User: What chemical problem does this site on the bacterial UPF0102 protein Ssed_4252 pose for a nanobody?
Target sequence: MMDNNEPISAEHGQAGENLAMNYLLEQGLTFIERNVRFKFGEIDLVMKNGKEWIFVEVKYRSKSQYGGAINALSSGQIKRLRRAAEHYMQLNNIDAICRFDLIAVDAGQIQWLPNAF
Starting nanobody: EVQLVESGGGLVQPGGSLRLSCAASGVTLSDSVVGWFRQAPGKGREFVATHIGLRSGSRTNYADSVKGRFTISRDNAGNSVYLQMNSLRAEDTAVYYCLFDKGLSYSDDGPDQYWGQGTQVTVSS

Modelled complex:
């Protein structure tokens, strides 16, 4: 069956980002900005923990639970996120440690994978 | 020594307005991130707004619940951050905290994030 389409997916993705942000705030991280876009990639959430810059990818699944969200990341997606984060740091003259986290939103449940890649 | 002092809170009726101020001392606000967060009784601290003043440009971010009603601004020369709150609702009742993040080029041992002590906003009939 059929195709539920892009508008529904976009709404679920935004809802997943809100859940992810609130979860990370509750874990003590500080929110900086979201939805940073470049021609070659994007960053869903930019967070900080102390001096560490944390670039977060949010994966939201509204219909599936098999395989989990970590298995949904391709090497190409990881590479684009890393390029976007590197560019972000360069543009803002950030000389600090950074890491990449994954938040998986599966069936309304949050799974936080620090240093996922 | 960094200090942030919030003011401007109070009791207001639904539909009313308040303007919060955060006076910063011991810091320079350029090349920094400032923001407002709030905490209602029995809940965790919630994002309200950030104002990014980084080399890549000035940007603002708002929680979906306040977009269109609240406006963050800053006065770097006066070392102050503001939150204009319009069309207030009961669910906006909270203690509001000012955030200052030193931003990007600091390589000292001190913390990057500083928080004020908070100012109470109560929206009630």
């Amino acid at each position: 069956m059929m195709d539920n389409n892009e508008p529904i997916s976009a709404e679920h993705g935004q809802a997943g980002e809100n859940l992810a942000m609130n979860y990370l705030l509750e874990q003590g991280l500080t929110f900086i900005e979201r939805n940073v876009r470049f021609k070659f990639g994007e960053i869903d959430l930019v967070m900080k923990n102390g001096k560490e810059w944390i670039f977060v990818e949010v994966k939201y699944r509204s219909k599936s639970q098999y395989g989990g969200a970590i298995n949904a990341l391709s090497s190409g997606q990881i590479k684009r996120l890393r390029r976007a984060a590197e560019h972000y740091m360069q543009l803002n003259n950030i000389d600090a440690i950074c890491r990449f986290d994954l938040i998986a939103v599966d069936a309304g449940q949050i799974q936080w994978l620090p240093n996922a890649f | 020594e960094v200090q942030l002092v919030e003011s401007g809170g109070g009791l207001v009726q639904p539909g009313g307005s308040l303007r919060l101020s955060c006076a910063a001392s011991g810091v320079t606000l350029s090349d920094s991130v400032v923001g407002w967060f709030r905490q209602a009784p029995g809940k965790g601290r919630e994002f309200v707004a950030t104002h990014i003043g980084l080399r890549s440009g000035s940007r603002t971010n708002y929680a979906d619940s306040v977009k269109g009603r609240f406006t963050i601004s800053r006065d770097n020369a006066g070392n102050s951050v503001y939150l204009q709150m319009n069309s207030l609702r009961a669910e906006d009742t909270a203690v509001y905290y000012c955030l200052f993040d030193k931003g990007l080029s600091y390589s000292d041992d001190g913390p990057d994030q500083y928080w004020g002590q908070g100012t109470q906003v109560t929206v009630s009939s």

Expert: The site mixes oily side chains with both kinds of charge, so a binder has to cover the former while leaving the latter with partners or water. The target's strands present hydrophobic Phe31 and Ile32, acidic Glu33, and basic Arg34 and Lys48, with Lys51 in a loop and Asn92 in a helix.

The structures and binding changes here all come from computer prediction, with nothing measured at the bench. Numbering is sequential along each chain and follows no antibody scheme. Each mutant is compared with the incumbent, the best design so far.

User: What happens on changing the nanobody's Gly57 to Tyr, in CDR2?

Expert: Predicted binding is much weaker. Gly57 has no lasting contact with the target, and the mutant cannot be placed with confidence, so contacts offer no explanation. Glycine allows backbone shapes that other residues resist, which may matter here. The starting design remains the incumbent.

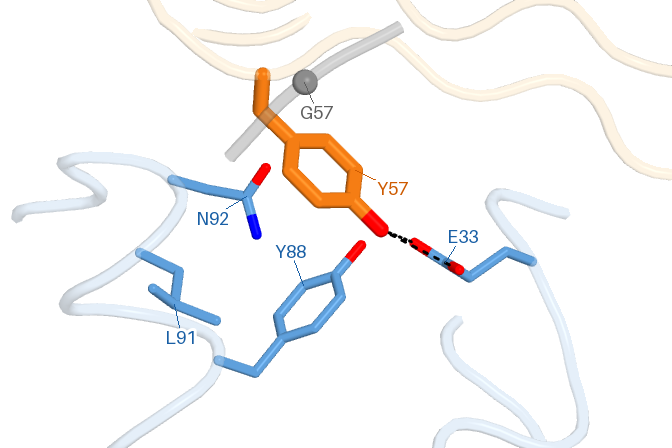
Gly57 to Tyr near the target's Glu33, Tyr88, Leu91 and Asn92, with the old side chain gray, the new one orange and target residues blue. In every panel, a dashed line is a polar contact in that particular model; the text counts only contacts that most of the models share.

User: What about Ile52 to Pro, also in CDR2?

Expert: This mutant is predicted to bind far more weakly and is dropped. Ile52 rests against the target's Ile32 and Glu33, while the proline version has no reliable docked position. Proline's short ring probably cannot cover the same surface, and it also restricts the backbone.

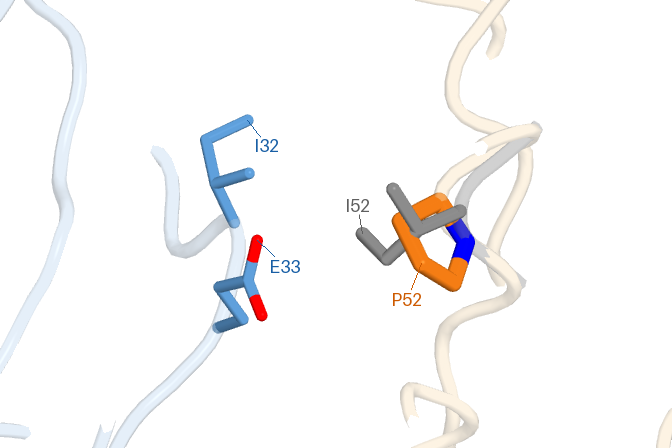
Ile52 to Pro, overlaid on the earlier design's pose, with the target's Ile32 and Glu33.

User: And Gly110 to Gln, in CDR3?

Expert: That replacement is predicted to strengthen binding, and the mutant becomes the incumbent. Both residues hydrogen-bond to the target's Lys51 through their backbone, and the glutamine side chain adds no contact of its own. Nearby, the nanobody's Asp112 gains packing against the target's Lys48, so the benefit may come indirectly from a steadier loop.

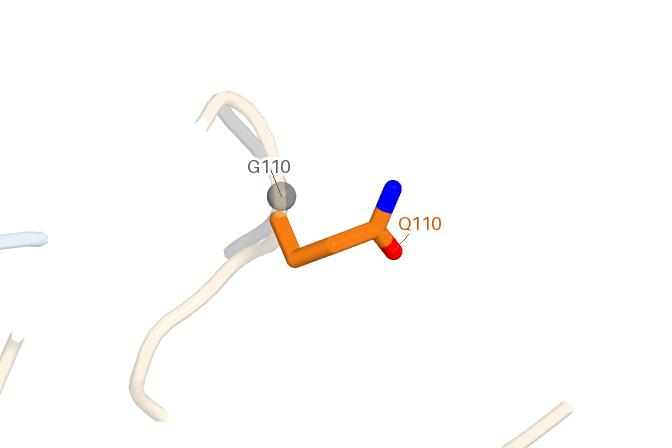
Gly110 to Gln, with no target residue near enough to draw.

User: With Gln110 in place, how does Ile52 to Gln fare?

Expert: It is predicted to destabilize the complex severely, so Ile52 stays. No dependable arrangement emerges for the mutant. A polar amide is presumably a poor substitute for hydrocarbon beside the target's Ile32.

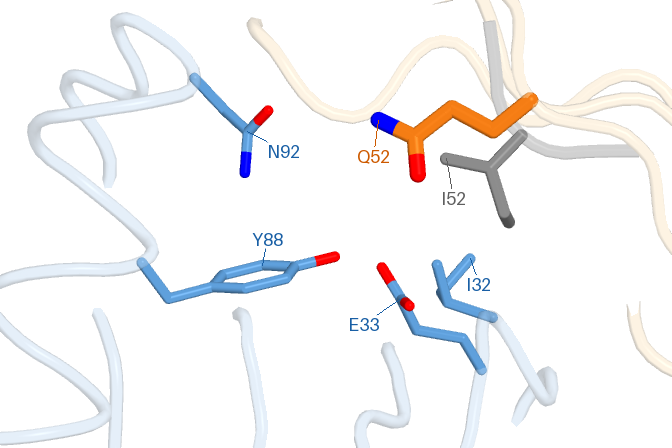
Ile52 to Gln, overlaid on the earlier design's pose, with the target's Ile32, Glu33, Tyr88 and Asn92.

User: What does Gly57 to Tyr do in this background?

Expert: Here it is predicted to be helpful, and the new incumbent carries both Tyr57 and Gln110. Like glycine, the tyrosine makes no persistent target contact. The nanobody's Leu104 gains packing on the target's Trp53, while Arg55 and Ser56 of CDR2 lose contacts with the target's Leu91 and Asn92.

These shifts do not clearly explain the reversal, but glycine is evidently not essential. The same replacement can have opposite predicted effects in backgrounds just one residue apart.

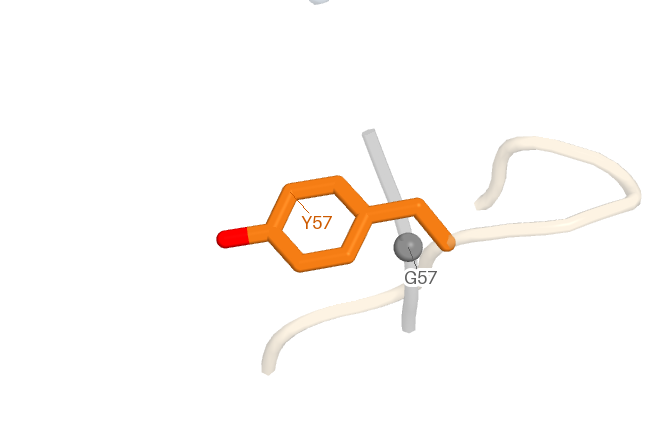
Gly57 to Tyr, with no target residue close enough to be shown.

User: What comes of Gln110 to Glu?

Expert: Predicted binding is far weaker, and glutamine is retained. The backbone bond to the target's Lys51 survives, but the nanobody's Asn61 and Gln113 lose hydrogen bonds to the backbone of target Arg34 and Gly50, respectively. Glutamate is nearly the shape of glutamine, which points to charge. CDR3 already holds Asp108, Asp109 and Asp112, and another acid may distort it.

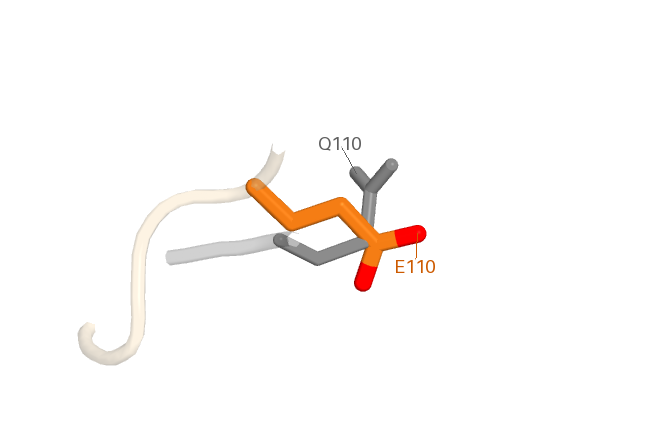
Gln110 to Glu, with no target residue within drawing range.

User: How about Ser107 to Ile, in the same loop?

Expert: It is predicted to be very harmful and is not kept. Ser107 only grazes the target's Lys51, and the mutant has no trustworthy binding geometry. So faint a contact explains little, though a bulky, branched side chain might disturb the loop.

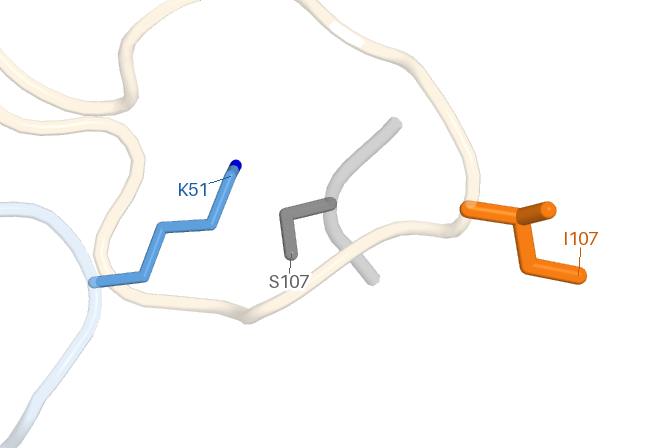
Ser107 to Ile, overlaid on the earlier design's pose, with the target's Lys51.

User: Back in CDR2, what does Arg59 to Phe do?

Expert: The mutant is predicted to bind much more weakly, leaving the incumbent unchanged. Arg59 lies against the target's Glu33, forms a salt bridge with it and hydrogen-bonds to the target's Asn92. Phenylalanine can supply neither the charge nor the hydrogen bond, which may be why its placement is unresolved.

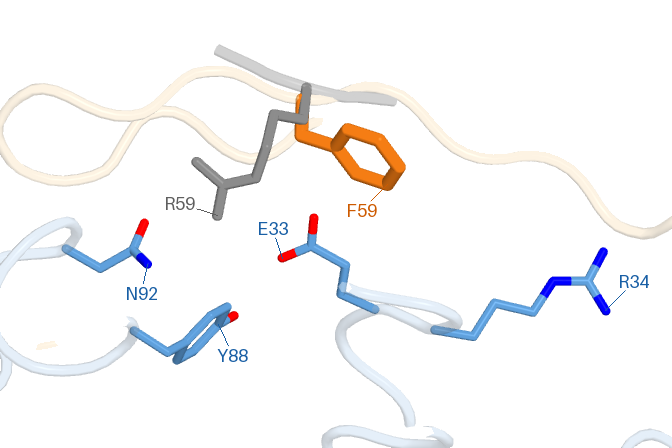
Arg59 to Phe, overlaid on the earlier design's pose, with the target's Glu33, Arg34, Tyr88 and Asn92.

User: And Val33 to Leu, in CDR1?

Expert: This is predicted to weaken binding sharply, so valine stays. Both side chains touch the target's Ile32, but in the mutant CDR3 loosens: Asp112 stops packing on target Lys51, and Gln113 loses its bond to the backbone of target Gly50. Leucine's extra length may nudge the partners out of register.

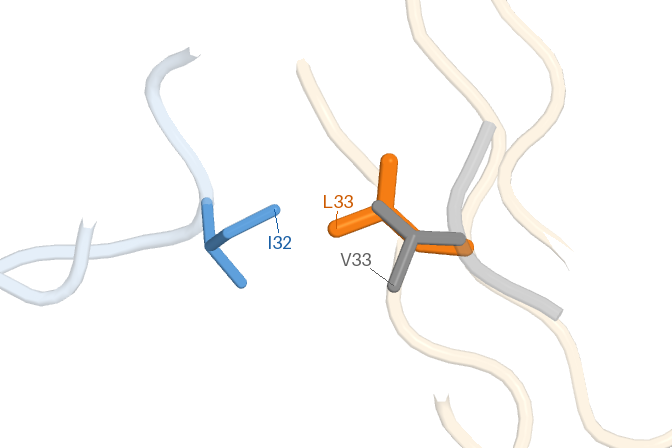
Val33 to Leu, with the target's Ile32.

User: What is the result of Gln110 to Asp?

Expert: It is predicted to destabilize the complex greatly and is set aside. As with glutamate, the backbone bond to the target's Lys51 persists while the nanobody's Asn61 and Gln113 lose their bonds to the target backbone. Two acids of different length giving the same pattern supports charge as the cause.

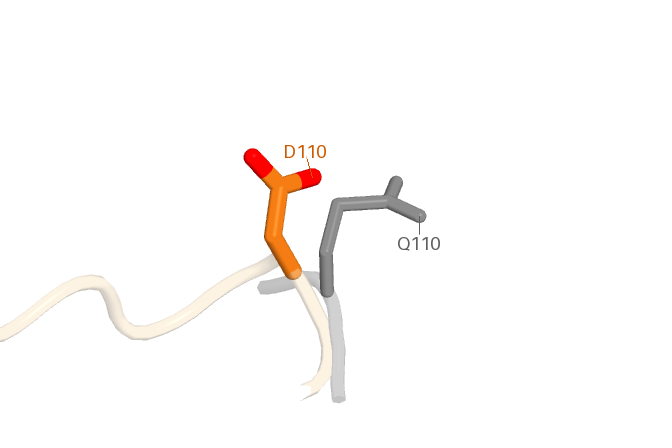
Gln110 to Asp, with no target residue near enough to appear.

User: What about Ile52 to Asn?

Expert: Predicted binding is weaker, so isoleucine is kept. Asparagine trades packing on the target's Ile32 and Glu33 for hydrogen bonds to its Glu33 and Tyr88. The nanobody's Leu54 gains contact with target Trp53 and Ile94, and its Arg55 with target Asn92, but Leu104 leaves Trp53 and Asn92.

The new bonds may explain why the predicted loss is milder than with proline or glutamine. Still, all three suggest that isoleucine's hydrophobic fit is hard to replace.

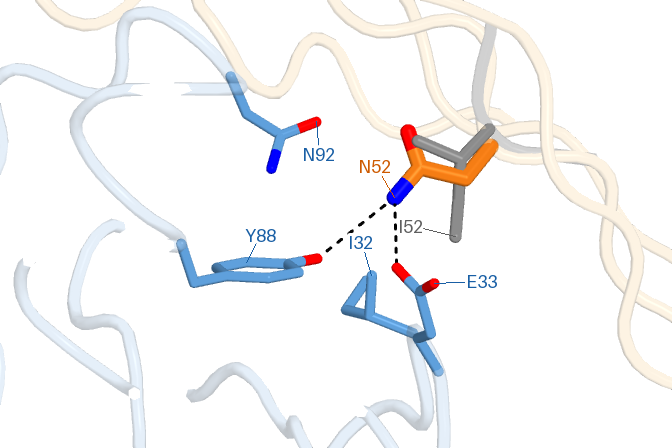
Ile52 to Asn, with the target's Ile32, Glu33, Tyr88 and Asn92.

User: How does Asp112 to Ser turn out, in CDR3?

Expert: It is predicted to be harmful, and the incumbent stands. Asp112 forms salt bridges with the target's Lys48 and Lys51, whereas serine hydrogen-bonds to the backbone of target Gly50. The nanobody's Gln113 loses its own bond there, and Leu104 comes away from target Trp53 and Asn92, although Ser56 gains a bond to the backbone of target Leu91. Neutral hydrogen bonds apparently do not make up for an acid between two lysines.

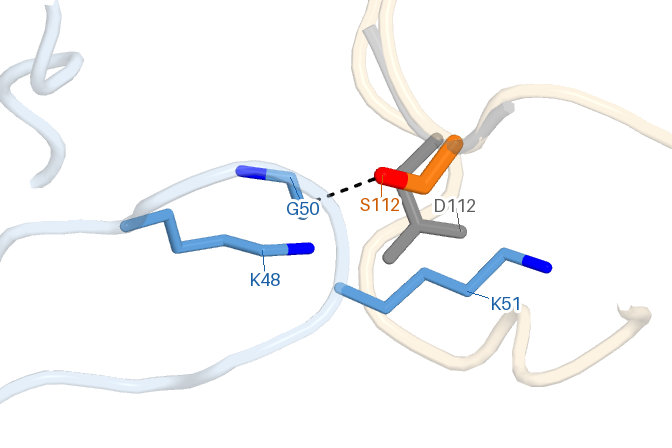
Asp112 to Ser, with the target's Lys48, Gly50 and Lys51.

User: And Arg59 to Lys?

Expert: This mutant is predicted to bind far more weakly, so arginine remains. Lysine keeps the salt bridge to the target's Glu33 but loses the packing there and the bond to its Asn92. The nanobody's Tyr57 gains a hydrogen bond to Glu33, while Asn61 loses its bond to target Arg34 and Leu104 slips off target Trp53 and Ile94. Taken with phenylalanine, this suggests the position needs both charge and arginine's broad head, which can reach two partners.

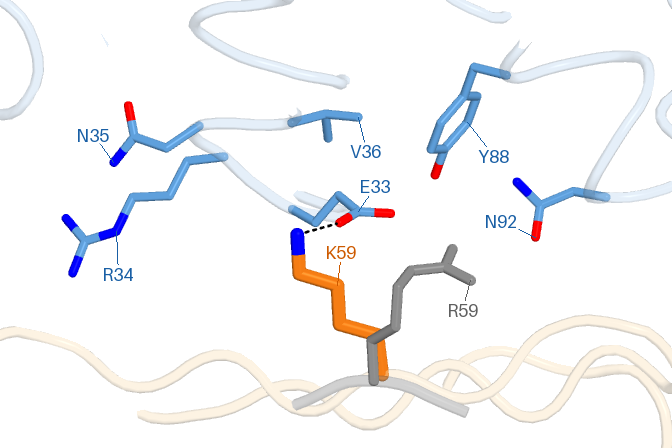
Arg59 to Lys, with the target's Glu33, Arg34, Asn35, Val36, Tyr88 and Asn92.

User: What follows from Asp101 to Glu, in CDR3?

Expert: It is predicted to weaken binding greatly and is not adopted. Asp101 sits against the target's Lys48 and forms a salt bridge with it, while the mutant's docking is too uncertain to read. The charge is unchanged, so the extra methylene probably spoils a close fit.

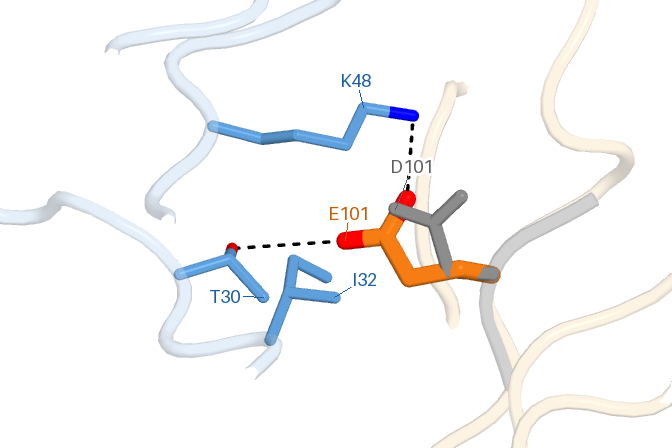
Asp101 to Glu, with the target's Thr30, Ile32 and Lys48.

User: And Asp101 to Tyr?

Expert: Predicted binding is much weaker here too, and aspartate stays. Again no credible placement appears. Tyrosine is bulkier and cannot form the salt bridge to the target's Lys48. Both replacements are consistent with a site that has room only for a short acid.

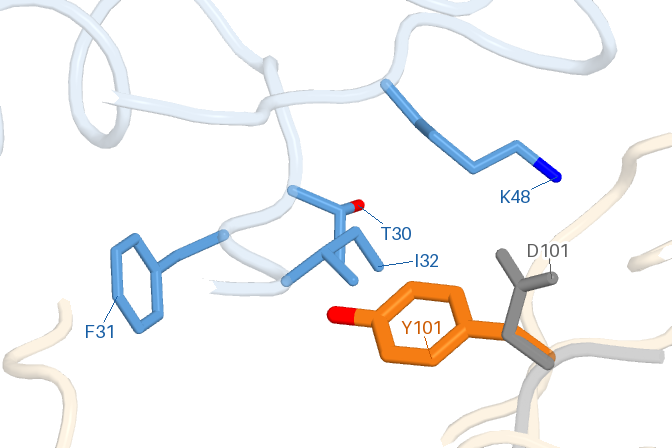
Asp101 to Tyr, overlaid on the earlier design's pose, with the target's Thr30, Phe31, Ile32 and Lys48.

User: Which design is best overall?

Expert: The one combining Gly110 to Gln with Gly57 to Tyr. It is predicted to bind much more tightly than the starting nanobody, although confidence in its interface is only moderate.
Final sequence: EVQLVESGGGLVQPGGSLRLSCAASGVTLSDSVVGWFRQAPGKGREFVATHIGLRSYSRTNYADSVKGRFTISRDNAGNSVYLQMNSLRAEDTAVYYCLFDKGLSYSDDQPDQYWGQGTQVTVSS

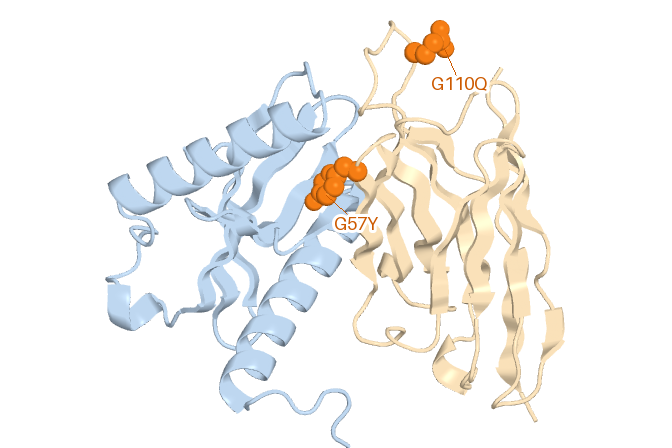
The final complex, with the target pale blue, the nanobody pale orange and the side chains that differ from the start as orange spheres.

User: What does this target want from a binder?

Expert: The predictions favor closely fitted hydrophobic side chains flanked by precisely placed charges. The nanobody's Val33 and Ile52 cover the target's Ile32. Arg59 serves the target's Glu33 and Asn92, and two short acids meet its lysines: Asp101 at Lys48, and Asp112 at both Lys48 and Lys51.

Other modelled contacts are untested by replacement. The nanobody's Phe37 and Phe47 lie on target Phe31, Asp64 pairs with target Arg34, and Leu104 rests on target Trp53, Asn92 and Ile94.

The predictions also favor neutral Gln110 and, in its presence, Tyr57, both apparently acting indirectly. They argue against an acid at 110, proline or an amide at 52, isoleucine at 107 and loss of the charge at 112. Even conservative changes, namely leucine at 33, lysine at 59 and glutamate at 101, are predicted to weaken binding greatly.